Side-chain swaps in a nanobody designed against a DUF190 protein

The target was a DUF190 domain-containing protein from Cyanophyceae.

Target sequence: MKVWKQLSIYTSEGSRLGTRALHTAMIATALEQGLYSAIAVKSMEGFGPQMAIPTANHMALDSDLPIEVRIIDEPERINEFLASQRDTLGTCVVVLRDIEIFWAPQS

Starting nanobody, numbered sequentially along the chain: QVQLQESGGGLVQAGGSLRLSCAVSGITFSTLVMYWYRQAPGKQRELVAIITSSGSTSYADSAKGRFTISRDNTKNTVYLQMDNLKPEDTAVYYCNAFLLGDDYWGQGTQVTVSS

In silico complex, binder last:
């Protein structure tokens, strides 16, 4: 039985890294580093440390919904990713949890 | 009880070389990402070099081509080989270990480069 880490990074649709959405940049970096899996999960509703619930009469322009970037891999790989993103993640809530891998195709 | 102990600093003439060592105890060394930072008087601490747990390396522009970071997992030690030293390299050098959000720091070792 393998114990991996799930890394959860809470950001938002409007969060940027340069000209890119922050979540897009994080997934691209995870792919470049060869991490096992990285996805962005878009919320339907919620709030973060800024303590604001997005409300708008024209949701497409004013919506800033929370996004969770979810990455899984072995602890050493997650540590390397976290180390590489120290400056970028300073504004995000970052959560780590142990996960038990039952089946992981293709190593 | 995690301990990082730097050594190998000292006084050296410009153009010379030094090898810094950082011995790590109290934690599983092979999982760490290791850093060297330096801080000159009156300046902010700045990154010098990084070595990942898998052995990949990265350098600040000021160190590229002159400094080499390496690790020996059998000795729980990270090294910084500094060649072609310049007076601008004068600083206290710190090793730093990173594990899953936790940072561990050594006490620092002084490097002084005379002209």
């Amino acid at each position: 039985m393998k114990v991996w880490k799930q890394l959860s990074i809470y950001t938002s649709e409007g969060s940027r890294l340069g000209t890119r959405a922050l979540h897009t940049a994080m997934i691209a970096t995870a792919l470049e580093q060869g991490l096992y899996s990285a996805i962005a999960v878009k919320s339907m509703e919620g709030f973060g440390p800024q303590m604001a619930i997005p409300t708008a009469n024209h949701m497409a322009l004013d919506s800033d919904l929370p996004i969770e970037v979810r990455i899984i891999d072995e602890p050493e790989r997650i540590n390397e990713f976290l180390a590489s993103q120290r400056d970028t993640l300073g504004t995000c809530v970052v959560v780590l949890r142990d996960i038990e891998i039952f089946w992981a195709p293709q190593s | 009880q995690v301990q990082l102990q730097e050594s190998g600093g000292g006084l050296v003439q410009a153009g010379g070389s030094l090898r810094l060592s950082c011995a790590v105890s109290g934690i599983t060394f092979s999982t760490l990402v290791m850093y060297w930072y330096r801080q000159a008087p009156g300046k902010q601490r700045e990154l010098v070099a990084i070595i990942t747990s898998s052995g990949s390396t990265s350098y600040a522009d000021s160190a590229k081509g002159r400094f080499t970071i390496s690790r020996d997992n059998t000795k729980n030690t990270v090294y910084l080989q500094m060649d072609n030293l310049k007076p601008e390299d004068t600083a206290v050098y710190y090793c730093n270990a990173f594990l899953l959000g936790d940072d561990y720091w050594g006490q620092g070792t002084q490097v002084t480069v005379s002209s």

All structures and binding outcomes described here were computed predictions, and none came from an experiment.

Round 1. In this binder, T52S was predicted to reduce binding sharply. Thr52, in the binder's CDR2 loop, had rested against target Glu80, and the serine variant could not be placed on the target with confidence. Serine keeps the hydroxyl but lacks threonine's methyl group, which may have supported that contact. The starting design remained the template, meaning the best design so far.

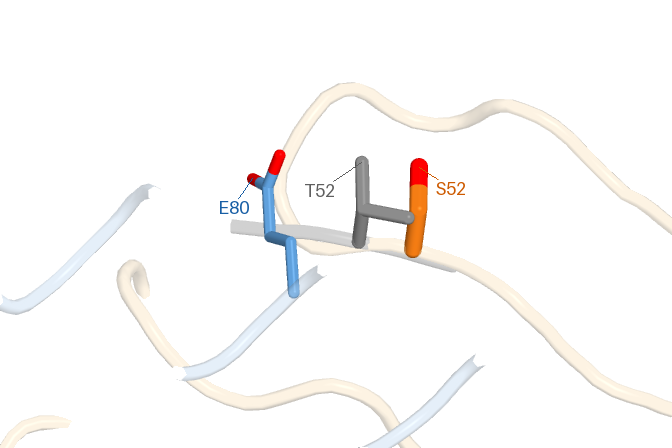
T52S is shown beside target Glu80, with the old side chain in gray, the new one in orange and the target in blue. These views use one predicted model apiece and draw its polar contacts as dashes; only those that persist from model to model count as bonds in the text.

Round 2. S54T in the binder was expected to lower affinity for the target. Ser54 of CDR2 had hydrogen-bonded to target Glu80 through both backbone and side chain, whereas the variant had no reliable bound structure. Threonine also carries a hydroxyl, so its extra methyl possibly disturbed the fit around the carboxylate. The swap was dropped.

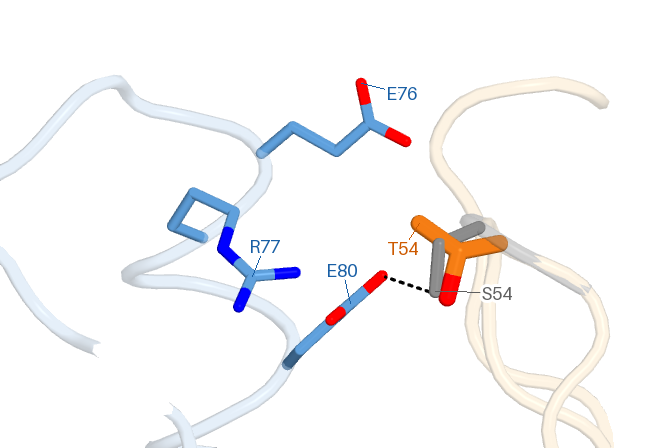
S54T is shown with target Glu76, Arg77 and Glu80.

Round 3. The predicted effect of Y35L/F98L on binding was strongly negative. Binder Tyr35 had lain against target Arg86 and hydrogen-bonded to it and to the backbone of Ala83, while binder Phe98 had covered target Leu82, Ala83 and Arg86. No convincing complex emerged with the leucines, which offer neither a flat ring nor a hydroxyl. The loss could not be assigned to either swap alone, and neither was kept.

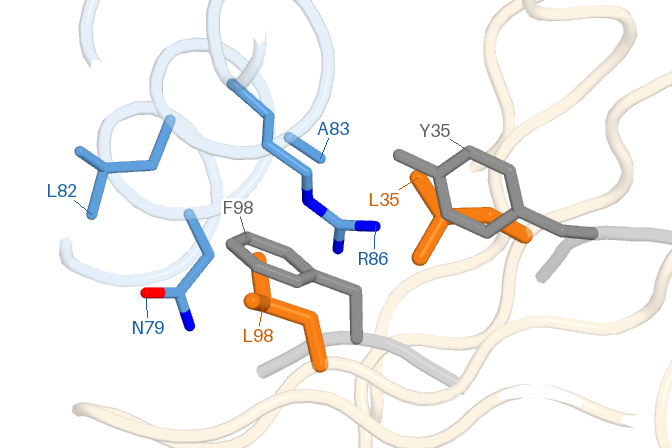
Y35L/F98L is shown with target Asn79, Leu82, Ala83 and Arg86.

Round 4. Put simply, L100S was predicted to make this binder hold the target far less tightly. Leu100 of CDR3 had packed against target Asn79 and Leu96, with a backbone hydrogen bond to Asn79. The variant's position was uncertain, but a small polar serine would probably have left that surface uncovered. The template retained leucine.

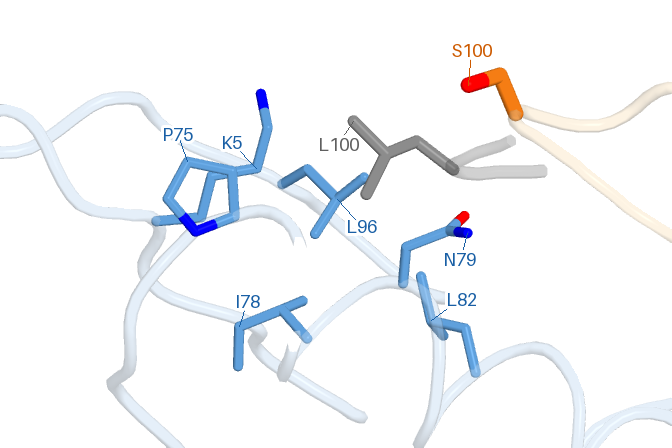
L100S is shown with target Lys5, Pro75, Ile78, Asn79, Leu82 and Leu96.

Round 5. With S53T in place, the modelled binder engaged the target far worse than the template did. Binder Ser53 had hydrogen-bonded to target Glu80, and no dependable arrangement was found with threonine. As at position 54, keeping a hydroxyl was not enough, which suggested little tolerance for a branched side chain. The swap was discarded.

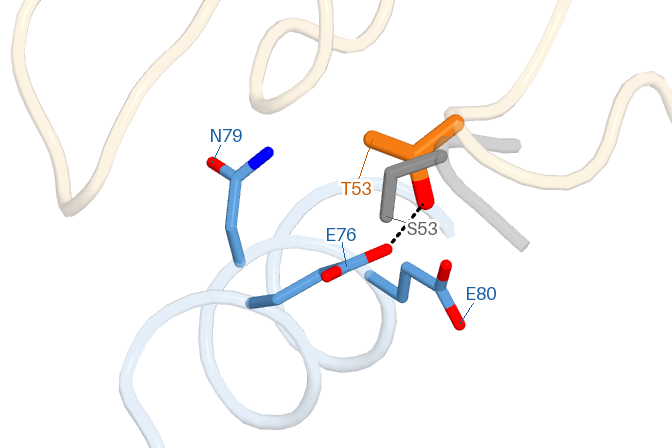
S53T is shown with target Glu76, Asn79 and Glu80.

Round 6. Our model estimated that S53R greatly diminished binding. Arginine could in principle have paired with target Glu80, but the variant gave no credible complex. A long, flexible cation apparently could not replace the short hydrogen bond from binder Ser53, which stayed in the template.

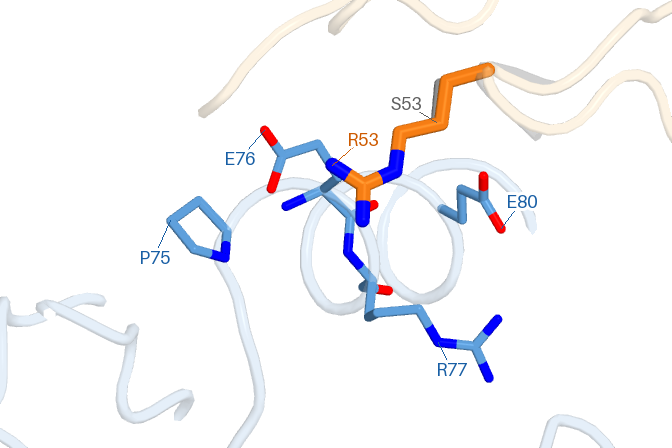
S53R is overlaid on the template's pose, with target Pro75, Glu76, Arg77 and Glu80.

Round 7. In this binder, L32Y/T52R reduced predicted binding. Binder Leu32 had only grazed target Asn79, and binder Thr52 had sat against target Glu80. Both replacements were larger and may have crowded the interface, although the variant's placement was too uncertain to show this. Their effects could not be separated, and both were dropped.

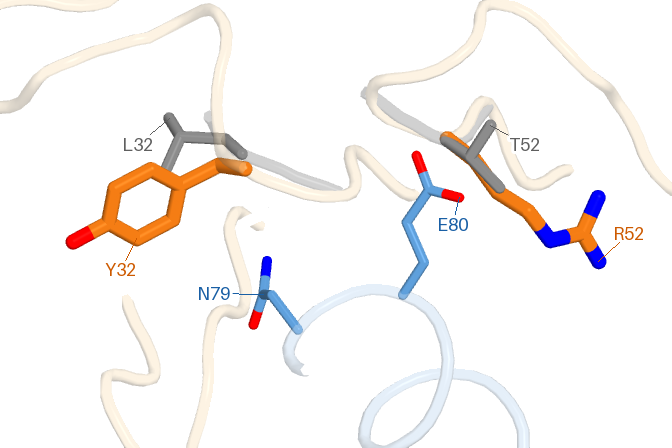
L32Y/T52R is overlaid on the template's pose, with target Asn79 and Glu80.

Round 8. L100D in the binder was expected to lower affinity for the target severely. Leucine's contacts with target Asn79 and Leu96 gave way to a poorly defined complex. Aspartate is short and charged, and would probably be costly to bury against this partly nonpolar patch. Together with L100S, this pointed to a need for hydrophobic bulk at the position. The template was unchanged.

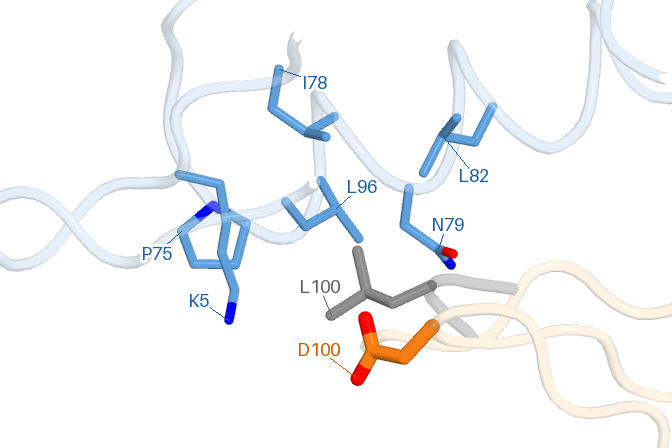
L100D is overlaid on the template's pose, with target Lys5, Pro75, Ile78, Asn79, Leu82 and Leu96.

Round 9. The computed effect of Y35W/L100H on binding was strongly negative, and the new contacts could not be established. Tryptophan is bulkier than binder Tyr35 and lacks its hydroxyl, so it may have upset the hydrogen bonds to target Ala83 and Arg86. Histidine is more polar than leucine and may have suited target Leu96 less well. Either swap could have been responsible, and neither was retained.

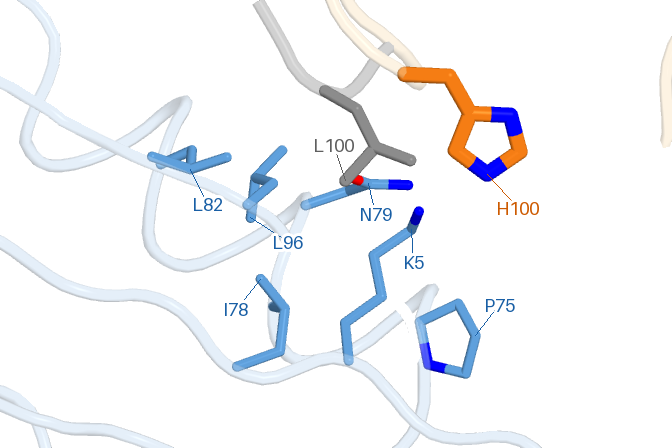
L100H is shown with target Lys5, Pro75, Ile78, Asn79, Leu82 and Leu96.

Round 10. Put simply, S53A made the modelled binder stick to the target much less tightly. Alanine removed the hydroxyl that had bonded to target Glu80, and no trustworthy bound structure resulted. Since threonine and arginine had also fared badly, binder position 53 appeared to need both small size and a hydroxyl. Serine was kept.

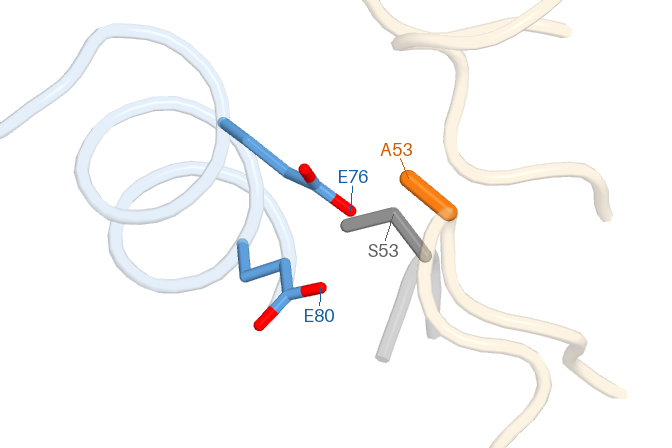
S53A is shown with target Glu76 and Glu80.

Round 11. With N96E/L100F in place, the binder was predicted to engage the target better than the template did. The hydrogen bond from binder Asn96 to target Arg86 became a salt bridge from Glu96. Binder Phe100 preserved leucine's contacts with target Asn79 and Leu96 and also reached Lys5, Pro75 and Ile78. Elsewhere, binder Phe98 gained packing against target Asn79, and binder Tyr35 lost its hydrogen bond to the backbone of target Ala83. Charge pairing and the ring's wider coverage were both plausible contributors, but neither swap was tested alone. The double variant became the template.

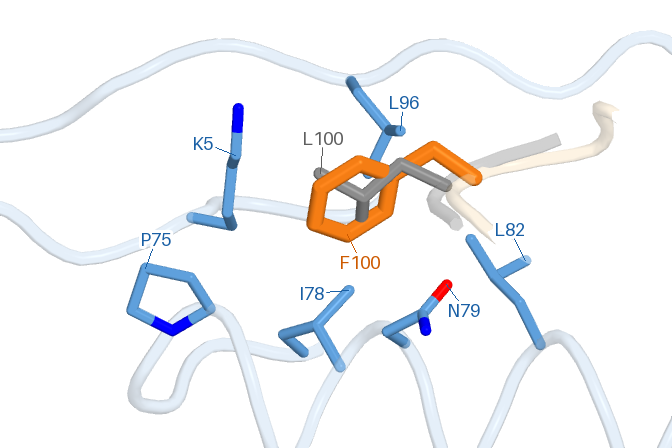
L100F is shown with target Lys5, Pro75, Ile78, Asn79, Leu82 and Leu96.

Round 12. Our model estimated that T31V boosted binding. In the template, Thr31 of CDR1 had leaned on target Glu76 and Asn79. Valine lay against Pro75 and Glu76 instead and kept the backbone hydrogen bond to Asn79. Exchanging a hydroxyl for a methyl at nearly constant size may have suited the nonpolar atoms at this end of the target helix. The swap joined the template.

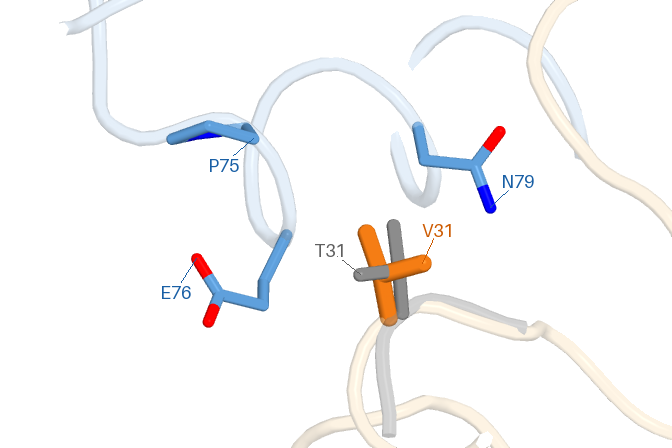
T31V is shown with target Pro75, Glu76 and Asn79.

Round 13. In this binder, L32F/D103R was predicted to reduce binding greatly. Binder Leu32 had made only marginal contact with target Asn79, whereas binder Asp103 had formed a salt bridge with target Arg86. The variant could not be positioned reliably. Repulsion between the two arginines was a reasonable explanation, although an effect of L32F could not be excluded. Both swaps were discarded.

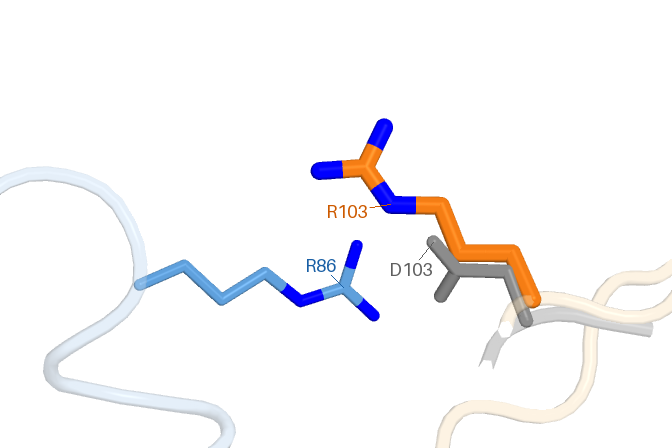
D103R is overlaid on the template's pose, with target Arg86.

Round 14. L99Y in the binder was expected to raise affinity for the target. At this CDR3 position, leucine and tyrosine alike only brushed target Asn79, so the residue's own contacts did not explain the gain. Binder Val31 acquired packing against target Asn79, possibly through a small adjustment of the loops. The swap was carried into the template.

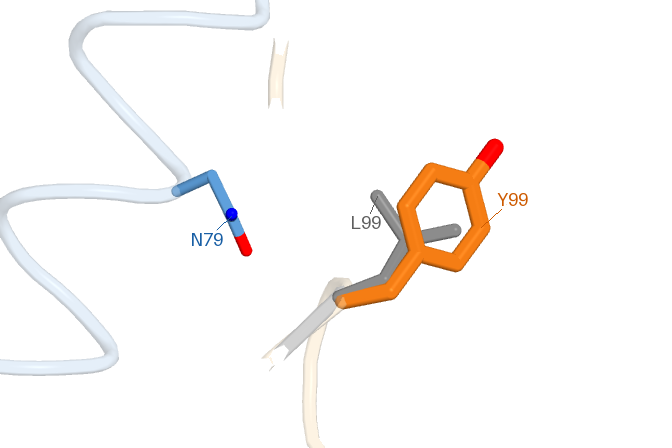
L99Y is shown with target Asn79.

Round 15. The predicted effect of S30A/V33I on binding was strongly negative. In CDR1, Ser30 had scarcely reached target Glu76, and alanine made no consistent contact. Binder Val33 had touched target Glu80 and Ala83, but isoleucine retained only Glu80. The binder also lost packing from Val31 to target Asn79 and from Tyr35 to target Arg86, along with the backbone hydrogen bond from Ser53 to target Glu80, although its Phe100 gained contact with target Leu82. The larger isoleucine may have shifted the interface, but its role was not isolated. Neither swap was kept.

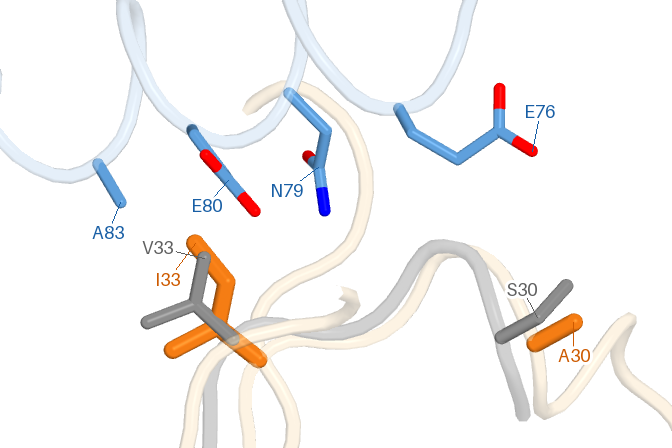
S30A/V33I is shown with target Glu76, Asn79, Glu80 and Ala83.

Round 16. Put simply, S30R/V31S was predicted to make this binder hold the target less tightly. Binder Arg30, like the serine before it, only skimmed target Glu76 and formed no salt bridge. Binder Ser31 kept the backbone hydrogen bond to target Asn79 but lost valine's packing against Glu76 and Asn79. That loss was a plausible cause, consistent with round 12, though S30R may have contributed. The template stood.

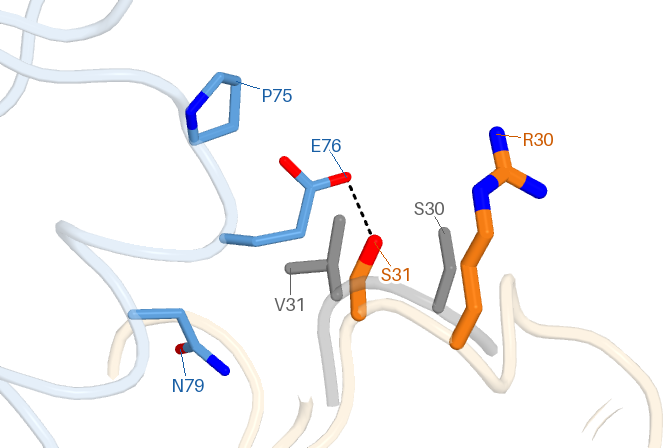
S30R/V31S is shown with target Pro75, Glu76 and Asn79.

The best design was the template from round 14, carrying T31V/N96E/L99Y/L100F. It was predicted to bind far better than the starting nanobody, and its interface was modelled with moderate confidence.

Final nanobody: QVQLQESGGGLVQAGGSLRLSCAVSGITFSVLVMYWYRQAPGKQRELVAIITSSGSTSYADSAKGRFTISRDNTKNTVYLQMDNLKPEDTAVYYCEAFYFGDDYWGQGTQVTVSS

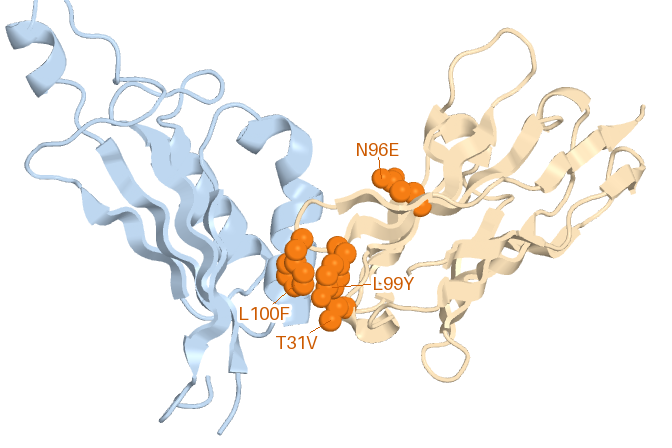
The final complex is shown with the target in pale blue, the binder in pale orange and the T31V/N96E/L99Y/L100F side chains as orange spheres.

Overall, the predictions favored a binder that followed the target's helical surface from Pro75 to Arg86. Target Glu80 was best served by small hydroxyl-bearing residues, with binder Ser53 and Ser54 supplying hydrogen bonds and Thr52 packing alongside. Target Arg86 was matched by the binder's acidic Glu96 and Asp103 and aromatic Tyr35 and Phe98. Target Asn79 was held by the backbone of binder residues 31, 98 and 100. The favored binder also had a large hydrophobic side chain at 100, compact valines at 31 and 33, and, for unclear reasons, tyrosine at 99.

The predictions argued against replacing binder Ser53, adding a branch at 54, trimming Thr52, or putting a small polar or acidic residue at 100. On the weaker evidence of paired swaps, they also disfavored removing the rings at 35 and 98, enlarging residue 32, 33, 35 or 52, shrinking residue 31, and reversing the charge at 103.